The surface this binder covers is a mostly helical patch on a phosphoesterase from Clostridia, where acidic side chains sit among tyrosines and small aliphatic residues. The binder is a helical miniprotein of 70 residues. Nobody measured binding here, so every structure and outcome below comes from computation.

Target sequence: MRTLIVSDTHGRHEGLELALKREKPVDLLVHLGDIGDYADYYEALADCPLEAVAGNNDFSVDLPGEQVINIDGFRIFMTHGHYYSVNYDLGELVRAAAAHDCTFAMFGHIHRPVMTTIAGITVLNPGSLSYPRQKGRQRSYMVMTTAPGEQPSVAVHYLDPAQERGSWGFRQ

Starting binder: PAEKLKRGMSPKDWARVERYMERAREAAEGREEILKMLDVMEEYLRKRYPELADELKAVFDEAREEARRQ

Co-folded model of the target and the binder:
């Protein structure tokens, strides 16, 4: 399976449109929250199933706050992250994923990409497709490739060039 | 054509049609954005319900016309 992992679109669709143009065909779209009232539009745009959770800015949406999904036998804890002090550290998030027998935790909220392993749990944040907060401020997403009985492969992709060259091309 | 869509679609997909008709009337996203969203949603539903393509076109053409008036 090819899974496109995105987050924090905040009502701006251009980042997802570019990611889909680049990565299609995609078998599953995962959105980690602050999706607004656009889940049905994003499913139509991706032309594949969508798994999404509600973020802290998602009011009056019919989405779970958190969920566990299964991708090719891998249990994945999905949350936006705002219930767990993820701006501080990932300990609470990792414990929650472990309590649900997950080997993956996917989150959003902080608008920066994260790929790390803590206590045997692979923790992923795709960053933001609209308002990146990390140094360089590149919009980002992830692609996860899975097959039954094989180790997953995850890659971070950036939609924007490195800020240093684009921002200071004149050097003066 | 709305009655035929309602009978021929899952409740979830019919709710999507109703939602986009409402979005076209309210035009909260702005005219150009809603017209693009209507095109994307119609194409998605036509793939799922090829036997309803004419009815989908009729309903989404009305929605696009409504959005242009907003």

The binder faces the target mainly with its second and third helices. Each mutant is built on, and compared with, the incumbent, meaning the best design up to that point. Mutations always refer to the binder.

Start with Y20M+E29D+L38A. The binder's Tyr20 rests on the target's Asp40, its loop residue Glu29 lies against the target's Tyr38, and its Leu38 has no lasting contact. The way I see it, the combination is a predicted gain for binding, and it becomes the incumbent. None of the new side chains holds onto the target. Elsewhere, binder Arg23 switches its salt bridge from target Asp37 to Asp40, binder Glu33 meets target His13, and binder Met41 and Tyr44 each lose a contact. Shortening Glu29 might ease repulsion near an acidic surface, but the contacts offer no clear explanation.

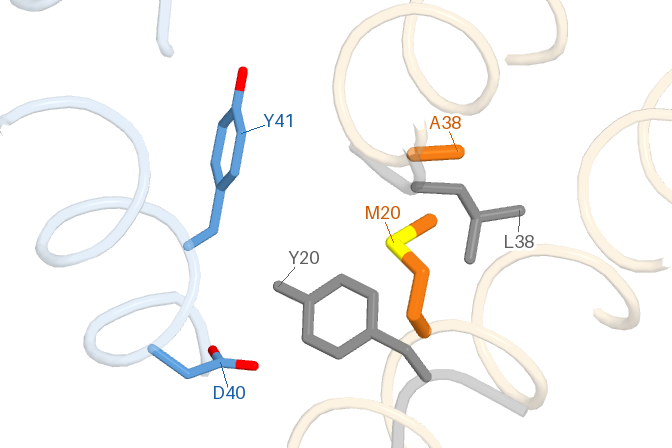
Y20M and L38A near target Asp40 and Tyr41, with old side chains in gray, new ones in orange and target residues in blue. Each close-up shows one of several predicted models, with close polar atoms joined by dashes; some don't hold up in repeat predictions, and the text doesn't count them.

M41K+Y44R changes two residues of the third helix that both lean on the target's Ala44. Under this pair, the computed affinity moves sharply downward, so the incumbent stays. Lys41 does form a salt bridge with target Asp40, and Arg44 another with target Asp47. My inference is that these cannot pay for putting charges against a small nonpolar patch that methionine and tyrosine covered well.

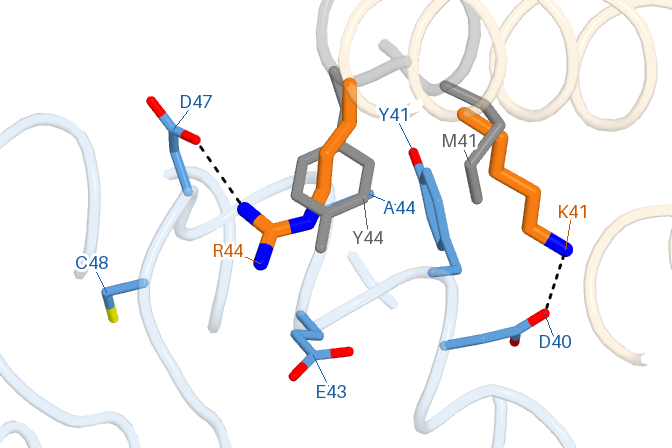
M41K and Y44R with target Asp40, Tyr41, Glu43, Ala44, Asp47 and Cys48.

In K12N+M37L+Y44V, the outgoing Lys12 only grazes target Glu43, Met37 lies across target Tyr38 and Tyr41, and Tyr44 covers target Ala44. If these mutations are made, the binder is expected to bind far worse, and they are dropped. No reliable binding arrangement emerges, so there are no new contacts to read. Valine lacks tyrosine's reach and leucine is less adaptable than methionine, but I cannot apportion the blame.

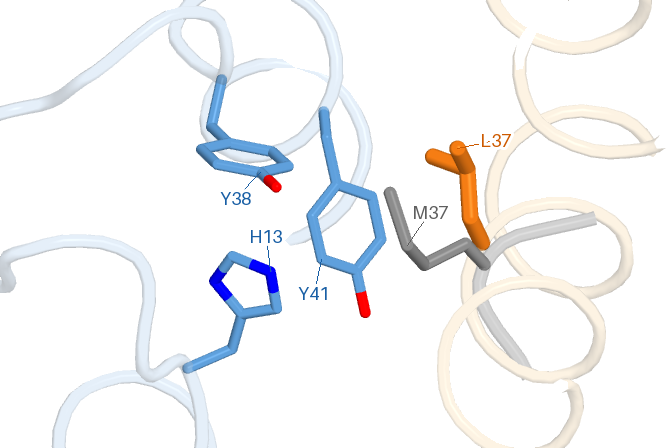
M37L laid onto the incumbent's pose, with target His13, Tyr38 and Tyr41.

R16K+M37F replaces the arginine paired with target Glu43 and the methionine on the two target tyrosines. I read it as a non-event for predicted binding, which leaves the incumbent in place. Lys16 keeps the salt bridge and also touches target Asp40, while Phe37 keeps target Tyr41 and trades Tyr38 for Asp40. Each substitute preserves the basic chemistry, positive or hydrophobic, which probably explains the tie.

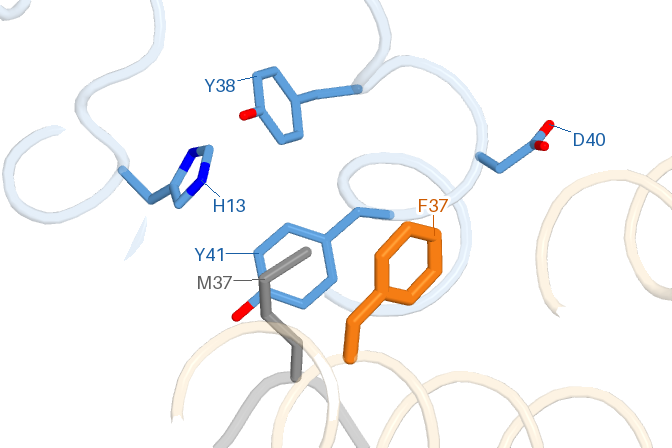
M37F among target His13, Tyr38, Asp40 and Tyr41.

R16M+M41I again alters Arg16, the partner of target Glu43, along with Met41, which sits on target Ala44. With these two, the modelled affinity moves upward, and both carry into a new incumbent. Met16 packs against target Asp40, Ile41 against target Tyr41, and binder Tyr44 regains a hydrogen bond to target Glu43. An exposed salt bridge is often worth little, and snug nonpolar packing may be worth more here, though neither mutation is tested alone.

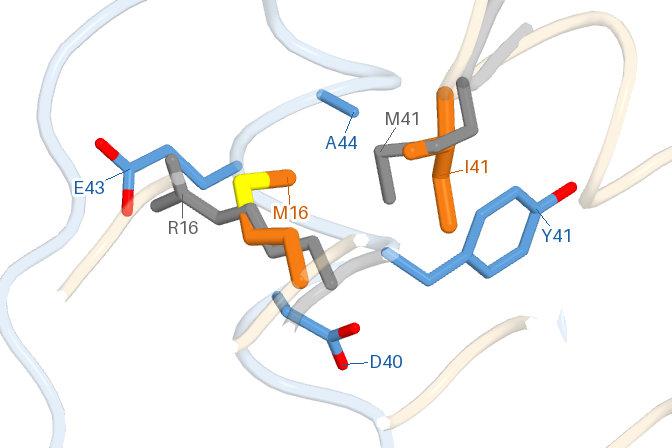
R16M and M41I facing target Asp40, Tyr41, Glu43 and Ala44.

Now take R19S+V40L. The binder's Arg19 pairs with target Asp37, and its Val40 nestles among target Tyr41, Ala44 and Leu45. Make these changes and the binder is predicted to bind much more weakly, so neither is kept. The complex no longer settles into a dependable pose. Serine gives up the charge pair and leucine may overfill the space that valine occupies, and either could be enough.

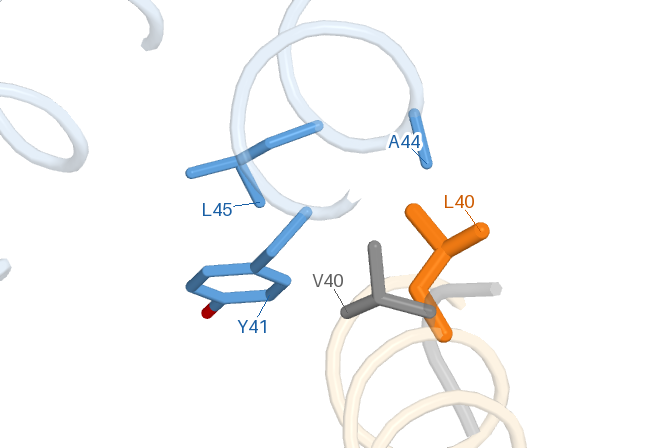
V40L beside target Tyr41, Ala44 and Leu45.

M37L+V40W changes neighbours on one face of the third helix, with Met37 on target Tyr38 and Tyr41, and Val40 on target Tyr41, Ala44 and Leu45. To my eye this is a heavy predicted loss, and the incumbent stands. The binder's placement becomes uncertain. Tryptophan is probably too large for the valine site, although M37L has now appeared in two such mutants and may contribute.

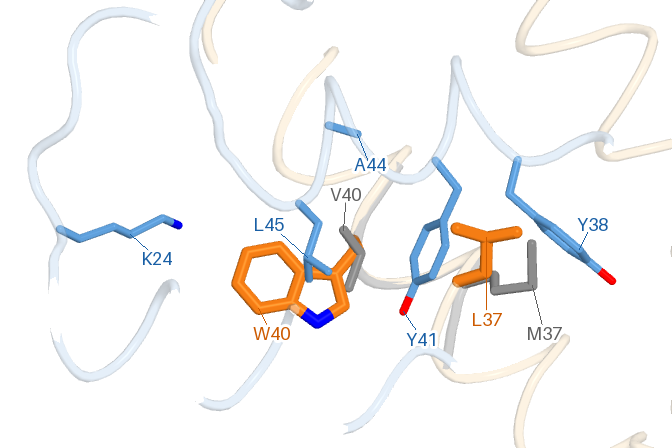
M37L and V40W laid onto the incumbent's pose, with target Lys24, Tyr38, Tyr41, Ala44 and Leu45.

R23V+E33G+V40H touches three places. Binder Arg23 hydrogen bonds to the backbone of target Asp37 and pairs with Asp40, binder Glu33 hydrogen bonds to target His13, and Val40 occupies its hydrophobic niche. Under this trio, predicted affinity falls a long way, and the mutant is discarded. There is no trustworthy pose to inspect. Valine and glycine cannot make those side-chain bonds, glycine tends to loosen a helix, and histidine brings a polar ring to a greasy site, so there are several plausible causes.

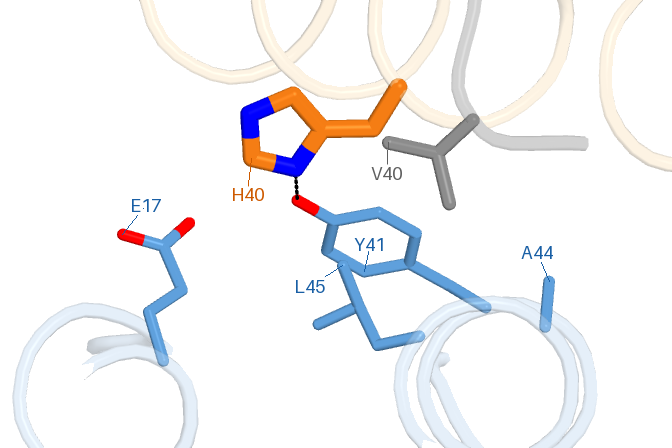
V40H with target Glu17, Tyr41, Ala44 and Leu45.

R23H+Y44D replaces the same arginine, which holds target Asp37 and Asp40, and the tyrosine that bonds to target Glu43 while covering Ala44 and Asp47. If both are made, the binder is expected to bind far less well, so the incumbent remains. No convincing docking is found. Histidine is shorter than arginine and mostly neutral, and aspartate would put a negative charge between two target carboxylates, which I suspect repel it.

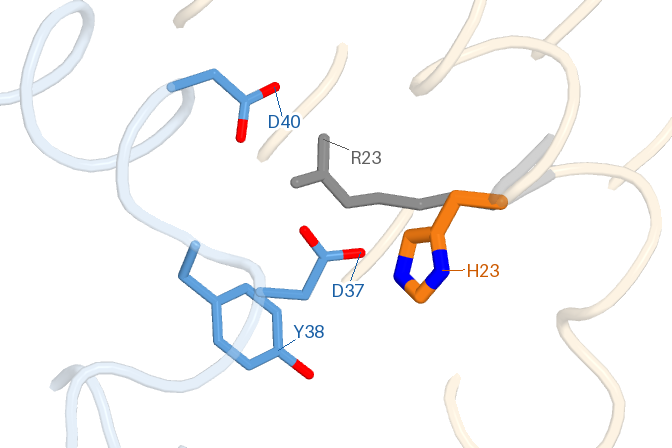
R23H laid onto the incumbent's pose, near target Asp37, Tyr38 and Asp40.

With M16Y+K47Y, tyrosines take over from Met16, which rests on target Asp40, and Lys47, which pairs with target Asp47. As I see it, that is a major loss for modelled binding, and it goes no further. The binder is not placed with any certainty. One salt bridge is necessarily gone, and a rigid ring may fit poorly at position 16, where flexible arginine, lysine and methionine are all accommodated.

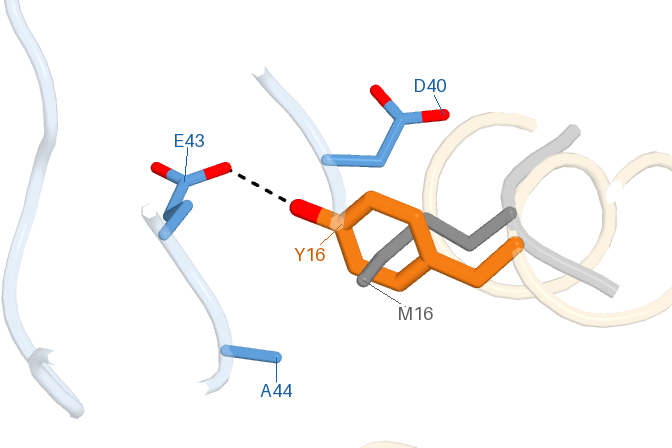
M16Y next to target Asp40, Glu43 and Ala44.

M37Y+I41V alters two binder residues that share target Tyr41, with Met37 also touching Tyr38. Here the computed affinity moves steeply downward, and the incumbent holds. Tyr37 keeps target Tyr41 and hydrogen bonds to His13 but leaves Tyr38, while Val41 only brushes target Tyr41 and Ala44. Since phenylalanine was tolerated at 37, a ring alone is an unlikely culprit. The added hydroxyl or the thinner packing at 41 seems more probable.

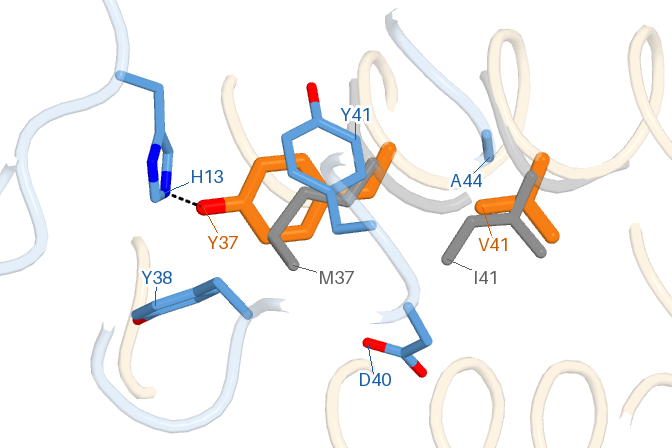
M37Y and I41V with target His13, Tyr38, Asp40, Tyr41 and Ala44.

In M16F+R23E+E33R, the outgoing residues are Met16 on target Asp40, Arg23 on target Asp37 and Asp40, and Glu33 on target His13. With these made, the binder should bind much worse by prediction, and all are set aside. Phe16 spreads over target Asp40, Tyr41 and Ala44, and Arg33 bonds to target His13 and the Gly11 backbone. However, Glu23 scarcely reaches target Tyr38, and binder Tyr44 loses its bond to target Glu43. Charge reversal beside two aspartates is my main suspect, though the ring at 16 may also hurt.

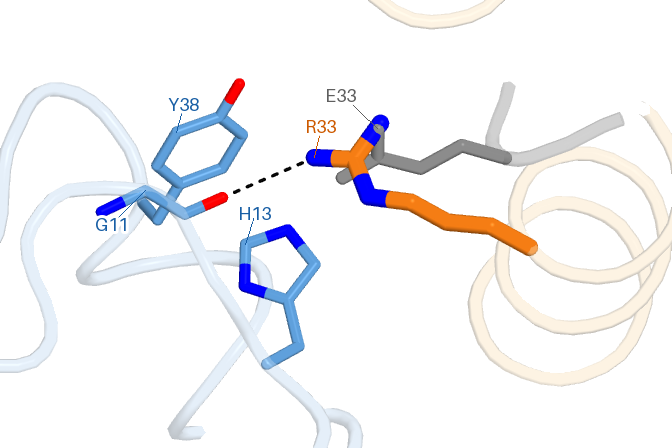
E33R near target Gly11, His13 and Tyr38.

R23K+G30R changes the arginine on target Asp37 and Asp40, plus a loop glycine with no regular contact. I count it as a predicted gain, and it takes over as incumbent. Lys23 keeps the backbone hydrogen bond and forms a salt bridge with target Asp37. Arg30 pairs with that same aspartate and hydrogen bonds to target Tyr38. Binder Glu33 moves from target His13 to Tyr38, while binder Asp13 ends up near the like-charged target Glu43. The benefit plausibly comes from adding a positive anchor while preserving the one at 23.

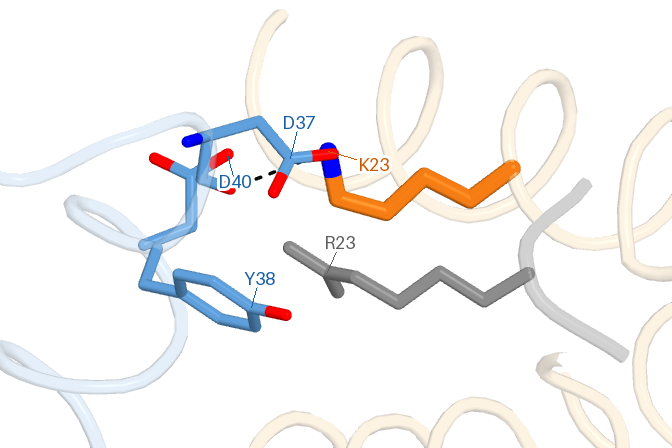
R23K with target Asp37, Tyr38 and Asp40.

K4Q+K12H+R69A involves Lys4 and Arg69, on the outer helices and clear of the target, and Lys12, which now pairs with target Glu43. Under these mutations, the predicted affinity hardly moves, so the incumbent is retained. His12 packs against and hydrogen bonds to that glutamate, apparently a fair substitute for the salt bridge. Gln4 and Ala69 make no steady contact.

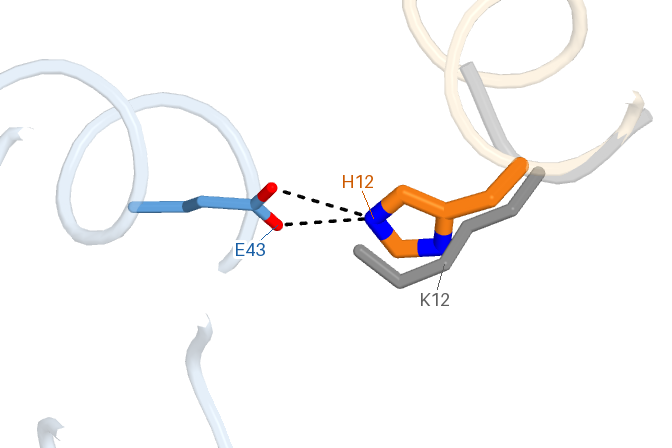
K12H beside target Glu43.

S10T+D13H changes a loop serine that is off the interface and the binder aspartate lying near target Glu43. If it is made, the binder is expected to bind about equally well, and the incumbent stays. Neither new residue engages the target, the like-charge pairing disappears, and binder Arg48 picks up target Asp47. Presumably that repulsion was costing little.

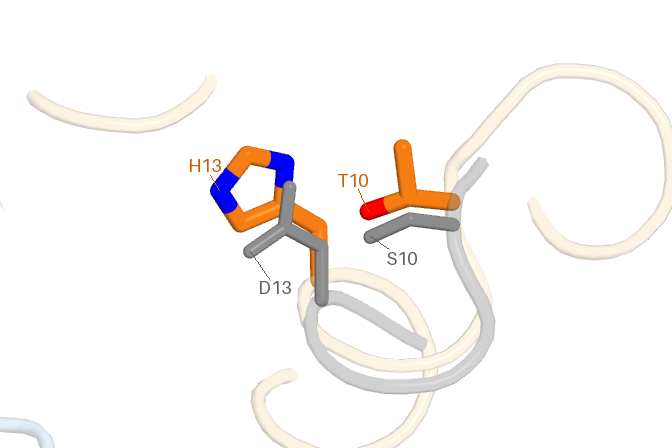
S10T and D13H, with no target residue close enough to be drawn.

The best design overall is therefore the incumbent carrying R16M+Y20M+R23K+E29D+G30R+L38A+M41I. It is predicted to bind far better than the start, with a confidently modelled interface.

Final binder: PAEKLKRGMSPKDWAMVERMMEKAREAADRREEILKMADVIEEYLRKRYPELADELKAVFDEAREEARRQ

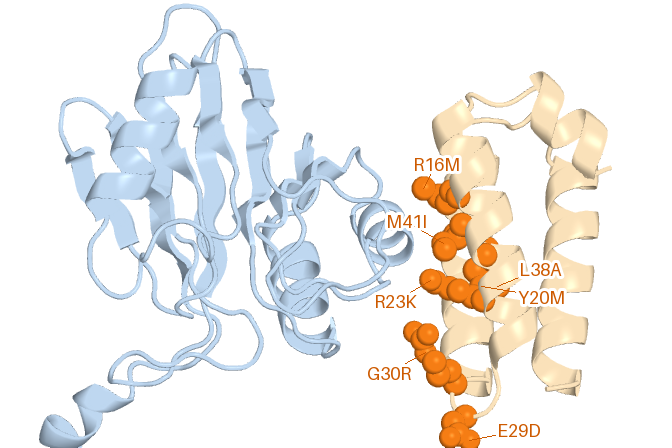
The whole final complex, with the target in pale blue, the binder in pale orange and side chains that differ from the start as orange spheres.

For this target, the predictions favor a hydrophobic strip on the binder's third helix, covering target Tyr38, Tyr41, Ala44 and Leu45. That means methionine or perhaps phenylalanine at binder position 37, compact valine at 40, isoleucine at 41, and tyrosine at 44, which also bonds to target Glu43. Flexible methionine suits position 16 nearby.

Around that strip they favor long, positive side chains: binder Lys23 and Arg30 on target Asp37, Arg19 on Asp40, Lys36 on Glu17, and Lys47 on Asp47. Binder Glu33 adds a hydrogen bond to target Tyr38, while positions 4, 10, 12, 13 and 69 look more forgiving.

They disfavor anything larger than valine at 40, charges at 41 or 44, shrinking either of those two, rings at 16, and loss of the positive charge at 23. Every mutant changed several residues at once, so treat these as patterns across the predictions rather than isolated effects.